Antibody Fv design against a DUF1772 domain-containing protein

The target is a DUF1772 domain-containing protein from Actinomycetes. Its site is mostly helical, and includes a helix end, the loop that follows it and a nearby acidic patch. Structures and outcomes alike are computed, so statements about binding describe the quality of a modelled interface, untested by experiment.

Target sequence: MRNRLLLGLSLLSTGLLAGAFGYGAANLVPTFNAVPLDMRLEFHTELMKMNGITMQGAMAVSGLSTLALAALTRERTRSLVATAGLLTVTSFLITRFGNVPINGRIKQWAATTPPADHAKILHRWELFNDARTCTAIAAFAILIYVALYQAGKRAAEHHATHDSPVEGRGAYPGRPE

Starting Fv: VH: QVQLLESGAELARPGASVKLSCKASGYTFTDYVMQWVRQRPGQGLEWIGAINLRKGKLRYSQKFKGKATLTADTSSSTASMQLSSLASEDSAVYYCARWADDDSYWGQGTSVTVSS VL: DIQMTQSPSSLSASLGGKVTITCKANQDVEGVIAWYQHKPGKGPRLLIYYADELASGISSRFSGSGSGRDYSFSISNLEPEDAATYYCLQLDDLPFTFGGGTKLEIK

Co-folded model of the target and the binder:
Amino acid sequence: MRNRLLLGLSLLSTGLLAGAFGYGAANLVPTFNAVPLDMRLEFHTELMKMNGITMQGAMAVSGLSTLALAALTRERTRSLVATAGLLTVTSFLITRFGNVPINGRIKQWAATTPPADHAKILHRWELFNDARTCTAIAAFAILIYVALYQAGKRAAEHHATHDSPVEGRGAYPGRPE
Amino acid sequence: QVQLLESGAELARPGASVKLSCKASGYTFTDYVMQWVRQRPGQGLEWIGAINLRKGKLRYSQKFKGKATLTADTSSSTASMQLSSLASEDSAVYYCARWADDDSYWGQGTSVTVSS
Amino acid sequence: DIQMTQSPSSLSASLGGKVTITCKANQDVEGVIAWYQHKPGKGPRLLIYYADELASGISSRFSGSGSGRDYSFSISNLEPEDAATYYCLQLDDLPFTFGGGTKLEIK
Repeated sequence: MRNRLLLGLSLLSTGLLAGAFGYGAANLVPTFNAVPLDMRLEFHTELMKMNGITMQGAMAVSGLSTLALAALTRERTRSLVATAGLLTVTSFLITRFGNVPINGRIKQWAATTPPADHAKILHRWELFNDARTCTAIAAFAILIYVALYQAGKRAAEHHATHDSPVEGRGAYPGRPE
Repeated sequence: QVQLLESGAELARPGASVKLSCKASGYTFTDYVMQWVRQRPGQGLEWIGAINLRKGKLRYSQKFKGKATLTADTSSSTASMQLSSLASEDSAVYYCARWADDDSYWGQGTSVTVSS
Repeated sequence: DIQMTQSPSSLSASLGGKVTITCKANQDVEGVIAWYQHKPGKGPRLLIYYADELASGISSRFSGSGSGRDYSFSISNLEPEDAATYYCLQLDDLPFTFGGGTKLEIK
């Protein structure tokens, strides 16, 4: 019960994280590069105010639930879940040390002027965004595999229990236990 | 070569208005944000506000709202600041500046003296 | 508003020496600090940006460091032309705010 709830929470939070980062990589970044620079800087600045709260929350729930699940699992499942948790932590570290410093620069540029080499700095932000997206997707993929393995295992156990002959009370009506 | 040339010293009476100008050269005027800063005698630097010349967007320090009005004329590459309702505390040197990370330029400063 | 407390307000040092000036913010400014040199009759001159990055064309005798709320600026191997007033500037949040300044005299 607790392991199934933790797996559900881990799947939900990690899936939402991977989806949000994937949307960023596939849709937001190309859009940022298609609009005037001032619009990108102002929009990016406003977006990070909301993402700072929501994305940190999602990463915390994903990392904590996944690592808690690793602590409560054994053998190969523990190894897989721990790997997913470490990938989530890696996604957080990429965000904290790669994306966040550049977000600070973007905020300043919105109120001042971007430097001549701003395109290189923005490209570096995009590379960090791709990296954190890949680690989040990989974590999600591992958790999906774990969930499918556990579901298949429960189905096999149910099939064996349900189809097994049961020594019924009618088969041994006079024998006490 | 990037230059910001500010207008000459101003002497004004209390309650009057003055308009300070900052003529930019050596770069594309409309690509940059122009900042305004002042320094009162014997005091440090204070940020007044900025005008984004790409969009004409204005930002003011709360202290200077109603006091300073920032404008620009793109045809002459000139940013301007009007100071209204002048008082003795508005006597200062006023700077225009263009900041872009390590690429920062300032005007030479305009002295404004308010005396009765 | 972010307050920048700069220390000391004045400083006297010998040629070839080293000085250190500090700025403390009343909140985390995420390293978005610039250091300026200001001489009378001229506009300020940028020395350091993003707390520790040397501005283009500026001597490596100038350096900056710090994080969070606490920042430092140093000049090594002092020269006569280093006599000036120095300011920190936070660019993390509007309104942008300067430190109170440090007047450096070379004796």

HC and LC mark the binder's heavy and light chains, each numbered sequentially, and residues without a prefix are the target's. At the start, HC loops meet the A111 to P115 stretch and the acidic D38 and E42, while LC loops lie along the helix from R105 to A111.

The first mutant combines D to F at HC position 101 with L to Y at LC position 91, and is predicted to bind far more weakly than the start, which remains the baseline. HC D101, in CDR-H3, hydrogen-bonds to Q108 and W109, which phenylalanine cannot do, and LC L91, in CDR-L3, rests against Q108. The mutant cannot be placed reliably on the target, and neither mutation can be blamed alone.

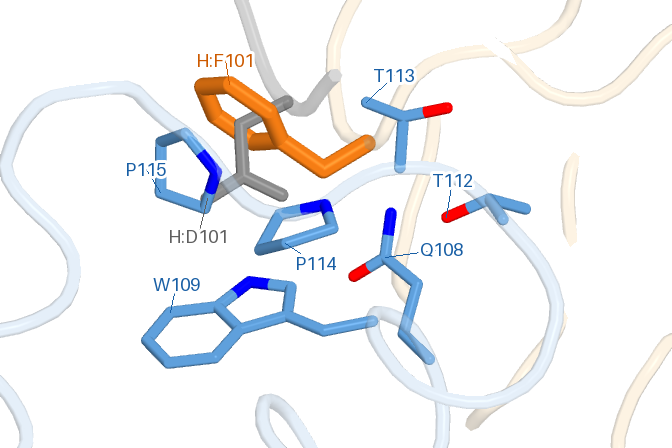
D to F at HC position 101 near Q108, W109 and P115, with the old side chain gray, the new one orange and target residues blue. The close-ups each come from a single predicted structure, whose polar contacts are dashed; the text goes by what most predictions agree on, which may be fewer bonds.

Y to F at HC position 32 leaves predicted affinity about the same, and is not kept. Either ring in this CDR-H1 position lies against T113, suggesting that the hydroxyl adds little.

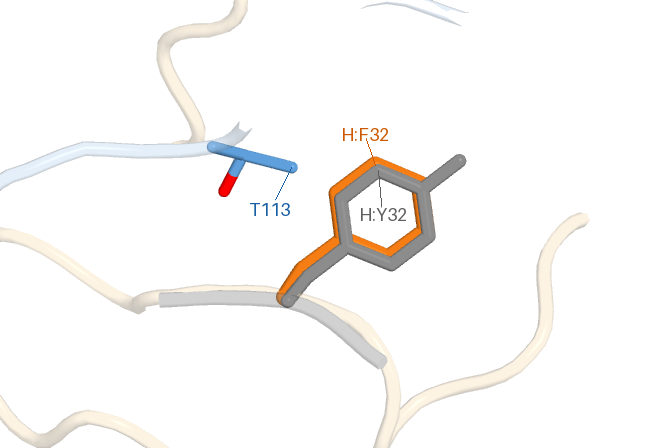
Y to F at HC position 32, beside T113.

With N to Y at HC position 52, predicted affinity decreases. The CDR-H2 asparagine grazes D38, whereas tyrosine finds no lasting partner. HC R54 no longer nestles against D38, and T113 loses its backbone hydrogen bond with HC W99 and its contact with HC A100. The larger ring may displace its neighbours.

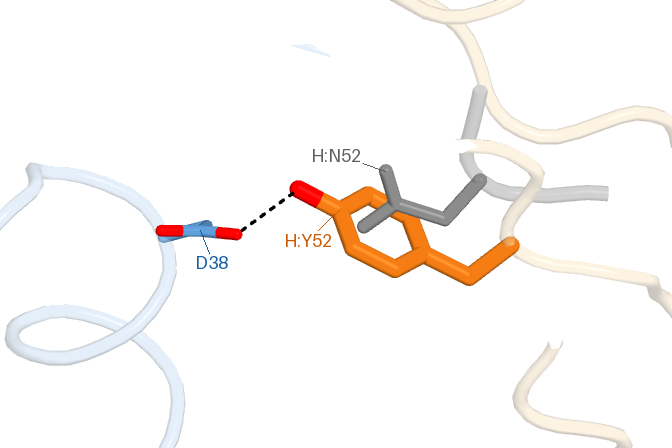
N to Y at HC position 52, beside D38.

L to S at LC position 91 gives a large predicted loss. Leucine sits against Q108, and with serine the model settles on no trustworthy arrangement. A small polar side chain probably cannot fill the space that leucine occupies.

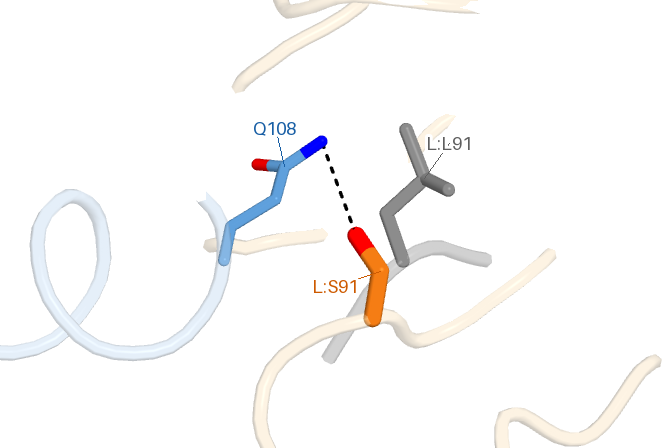
L to S at LC position 91, beside Q108.

After Y to W at LC position 50, in CDR-L2, the modelled interface deteriorates. Tyrosine covers R105 and Q108, but tryptophan lies over G104 and R105, and the salt bridge from LC E53 to R105 breaks. The wider ring seems to fit this helix face less well.

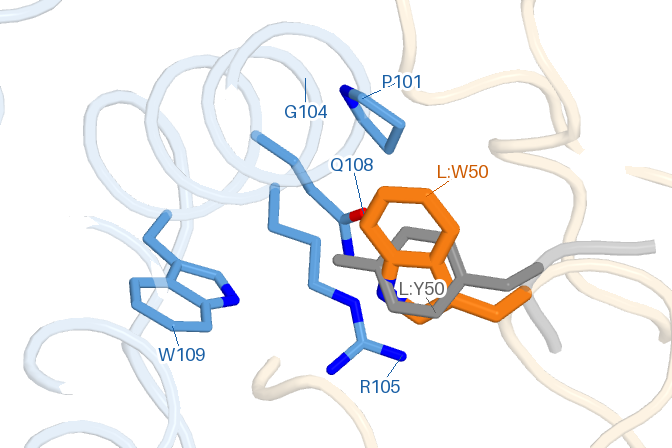
Y to W at LC position 50, near G104, R105 and Q108.

K to T at HC position 55 brings a predicted gain and becomes the baseline. Both side chains touch D38 from CDR-H2, so the differences lie elsewhere. HC R59 forms a salt bridge with E42, HC K57 settles against E42, and LC V32 reaches G104, although the backbone of LC D92 loses its hydrogen bond to K107. A shorter, neutral residue may let the basic side chains around it engage the acidic patch better.

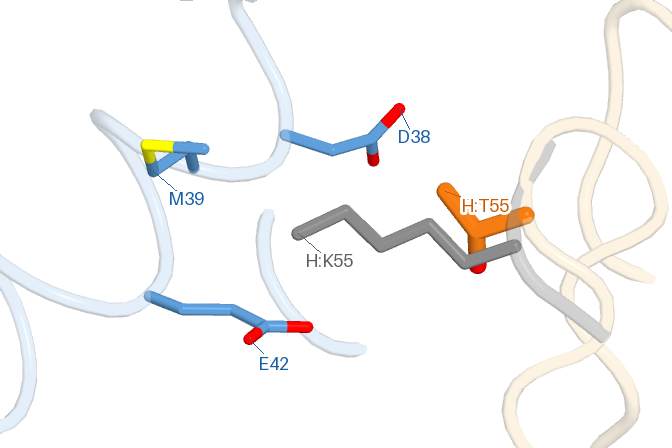
K to T at HC position 55, near D38, M39 and E42.

With D to Y at LC position 92, predicted affinity increases, and the mutation is carried forward. This CDR-L3 position trades a salt bridge with K107 for contact with G104, whose lack of a side chain leaves room on the helix. LC D93 takes over the pairing with K107, and LC E30 gains a salt bridge with R96, so the benefit may come from rearranged charge pairs.

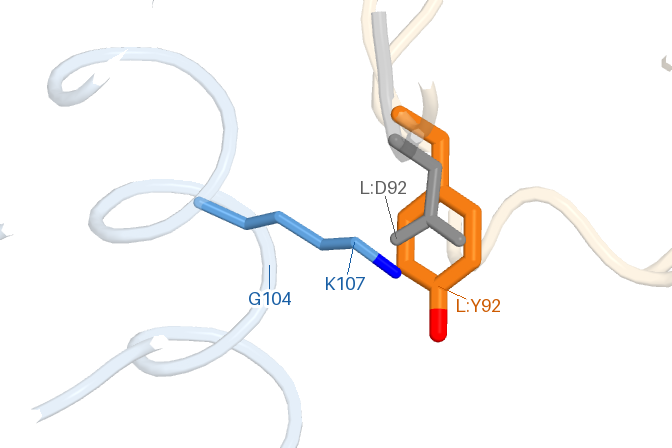
D to Y at LC position 92, beside G104 and K107.

Pairing Y to H at HC position 32 with F to M at LC position 96 produces a predicted loss. Histidine stays against T113 and adds a hydrogen bond to it. In CDR-L3, methionine keeps phenylalanine's contact with A111 but misses T112. HC D101 also loses its hydrogen bond to Q108, and HC R59 and LC L94 leave A111. The effects of the two mutations cannot be separated.

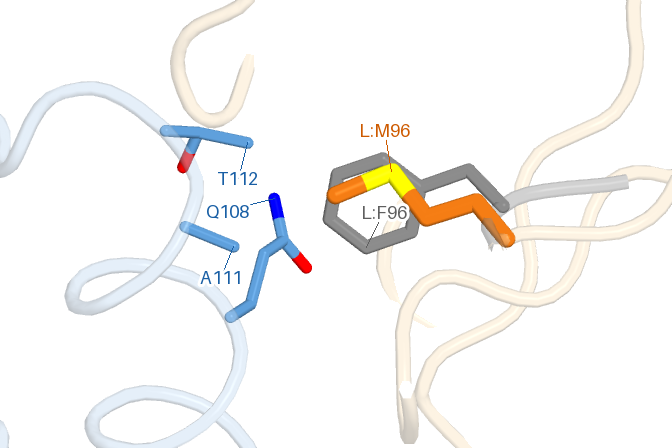
F to M at LC position 96, near Q108, A111 and T112.

E to W at LC position 30, in CDR-L1, makes no clear difference to predicted affinity, so glutamate stays. Both residues touch V100, and tryptophan lies along R96 where glutamate forms a salt bridge. One kind of contact apparently substitutes for the other.

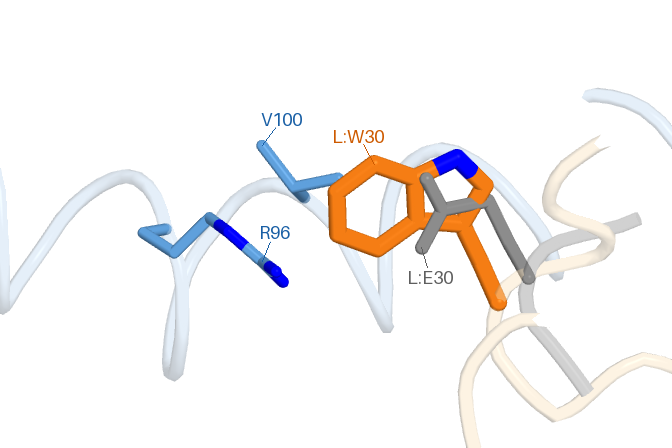
E to W at LC position 30, beside R96 and V100.

The mutant with Y to R at HC position 32 is predicted to bind more weakly. Arginine still meets T113, but HC R54 loosens against D38, LC Y92 leaves G104, and the LC E30 salt bridge with R96 disappears. A long, charged side chain may seat the Fv less well than a neutral ring.

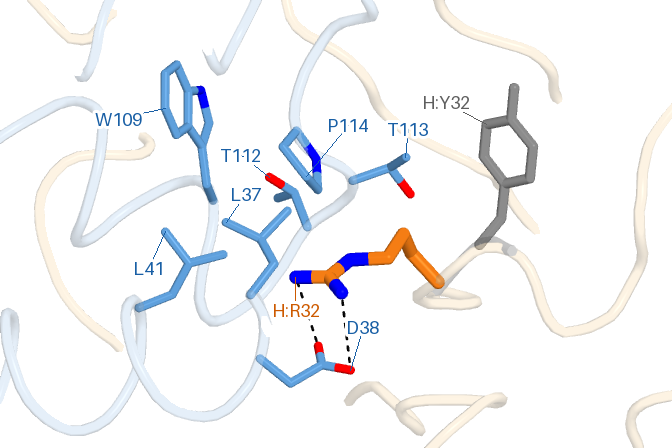
Y to R at HC position 32, near D38, T112 and T113.

For L to H at LC position 91, predicted affinity is lower. Histidine keeps the contact with Q108 and adds a hydrogen bond, and the heavy chain gains contacts with A110, yet LC V32 comes away from G104 and LC L94 from A111. Taken with the serine result, this suggests that leucine's nonpolar shape matters more here than hydrogen bonding.

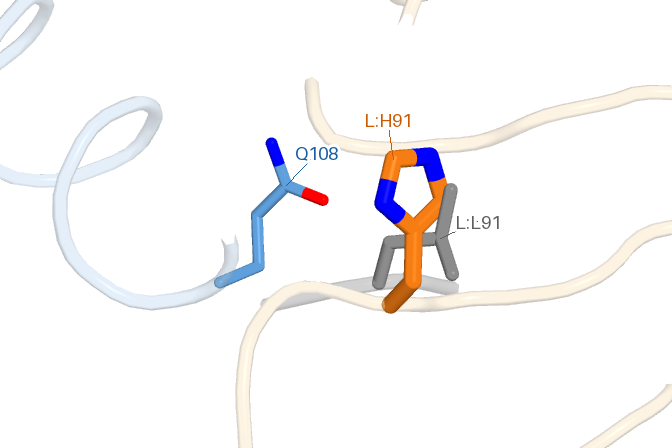
L to H at LC position 91, beside Q108.

Y to G at LC position 92 leaves predicted affinity essentially unchanged, and the baseline keeps tyrosine. Glycine only brushes G104 and K107, while LC E30 leaves R96 to contact G104 and form a salt bridge with K107. The ring therefore looks dispensable, and the earlier predicted gain may owe more to removing aspartate.

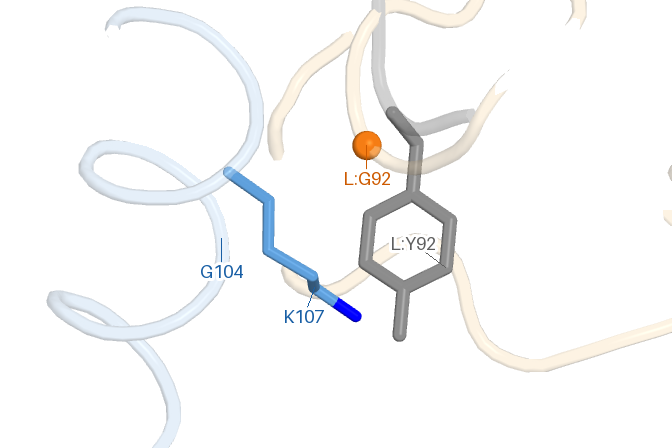
Y to G at LC position 92, beside G104 and K107.

With L to I at LC position 94, in CDR-L3, predicted affinity holds about level, and leucine is retained. Isoleucine makes only glancing contact with A111, where leucine sits snugly, so some slack seems tolerable.

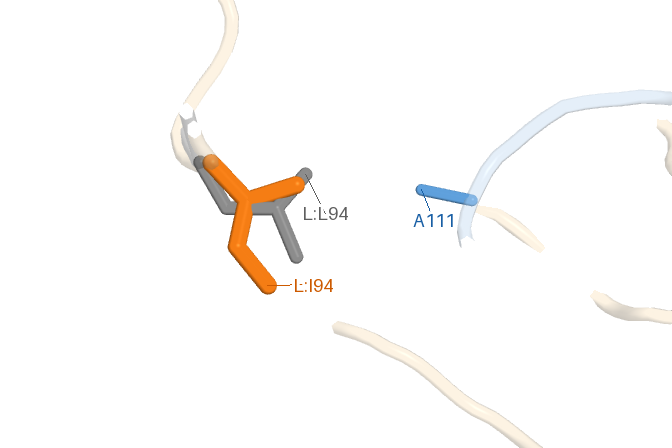
L to I at LC position 94, beside A111.

When R to P at HC position 59 accompanies L to I at LC position 91, the modelled interface deteriorates sharply. The CDR-H2 arginine pairs with E42, hydrogen-bonds to the A110 backbone and touches A111, and proline does none of this. Isoleucine still meets Q108, but contacts elsewhere with D38, R96 and G104 are lost. Removing arginine is a plausible cause, though LC position 91 is itself sensitive to change.

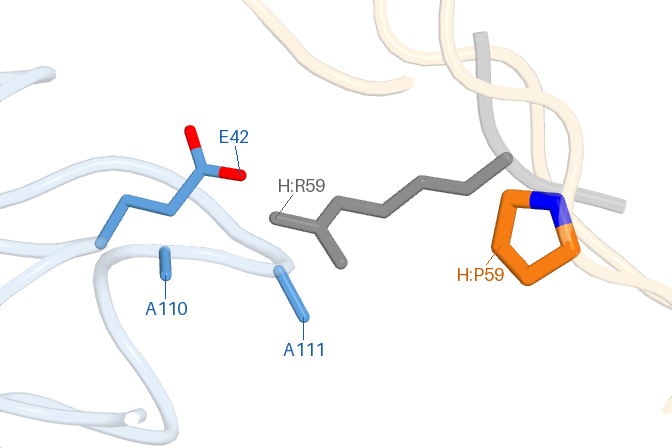
R to P at HC position 59, near E42, A110 and A111.

A mutant carrying V to T at HC position 33 and D to F at LC position 93 is predicted to bind more tightly, and becomes the baseline. Threonine, shaped much like valine, keeps this CDR-H1 position against T112 and its backbone hydrogen bond to T113, while its hydroxyl bonds to the T112 backbone. In CDR-L3, phenylalanine gives up aspartate's salt bridge and scarcely reaches K107, but LC Y92 gains contact with M48 and a backbone hydrogen bond to K107. Either mutation, or both, could be responsible.

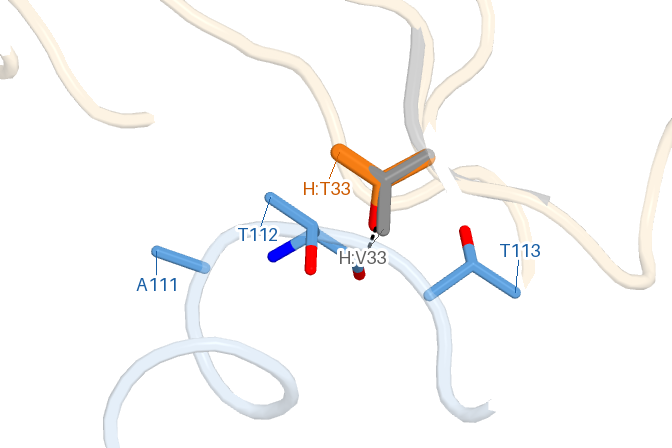
V to T at HC position 33, near A111, T112 and T113.

K to Y at HC position 57, together with F to V at LC position 96, causes a large predicted loss. Tyrosine touches E42 from CDR-H2 but cannot replace lysine's salt bridge, and valine loses phenylalanine's hold on A111 and T112. HC T33 also separates from T112, and HC T55 from D38. Lost charge and lost bulk may both contribute.

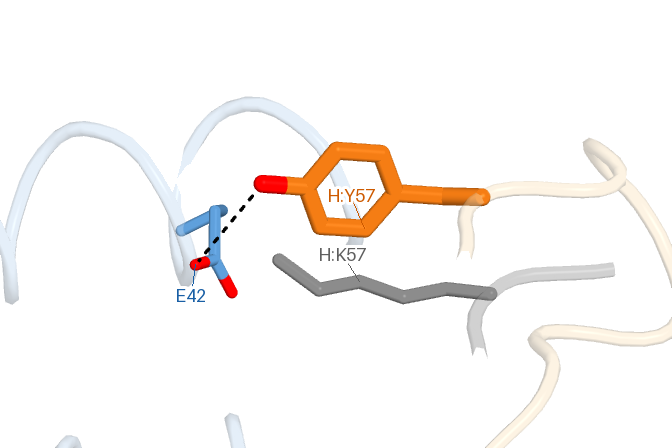
K to Y at HC position 57, beside E42.

The best design carries V to T at HC position 33, K to T at HC position 55, D to Y at LC position 92 and D to F at LC position 93. Its predicted affinity is far higher than that of the start, and its interface is modelled with confidence.

Final Fv: VH: QVQLLESGAELARPGASVKLSCKASGYTFTDYTMQWVRQRPGQGLEWIGAINLRTGKLRYSQKFKGKATLTADTSSSTASMQLSSLASEDSAVYYCARWADDDSYWGQGTSVTVSS VL: DIQMTQSPSSLSASLGGKVTITCKANQDVEGVIAWYQHKPGKGPRLLIYYADELASGISSRFSGSGSGRDYSFSISNLEPEDAATYYCLQLYFLPFTFGGGTKLEIK

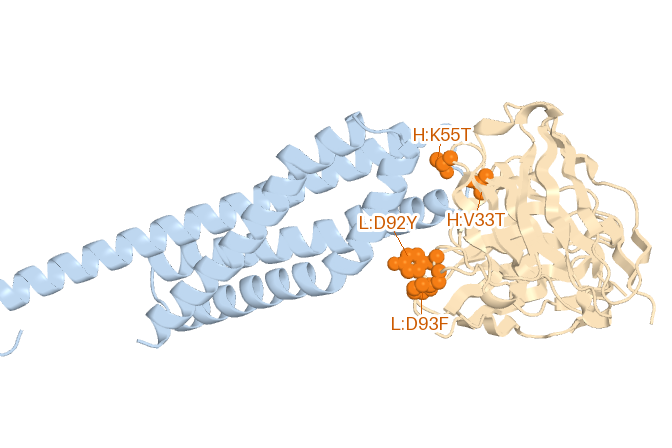
The final complex, with the target pale blue, the binder pale orange and side chains that differ from the start as orange spheres.

The predictions favor a binder that fits closely around the helix end and loop from Q108 to T113. At Q108, this means leucine at LC position 91 and tyrosine at LC position 50, with HC D101 supplying hydrogen bonds. At T113, tyrosine or phenylalanine suits HC position 32. HC T33 and LC F96 cover T112, and HC K57 and HC R59 pair with E42, although the evidence for these and for HC D101 comes only from double mutants. Beside D38, where HC R54 already provides a positive charge, threonine is preferred to lysine at HC position 55. LC positions 30, 92 and 94 are more tolerant, with a neutral residue favored at 92.

The predictions disfavor serine or histidine at LC position 91, bulkier side chains at HC position 52 and LC position 50, and arginine at HC position 32. Less certainly, they argue against shrinking LC F96 or removing the basic residues facing E42.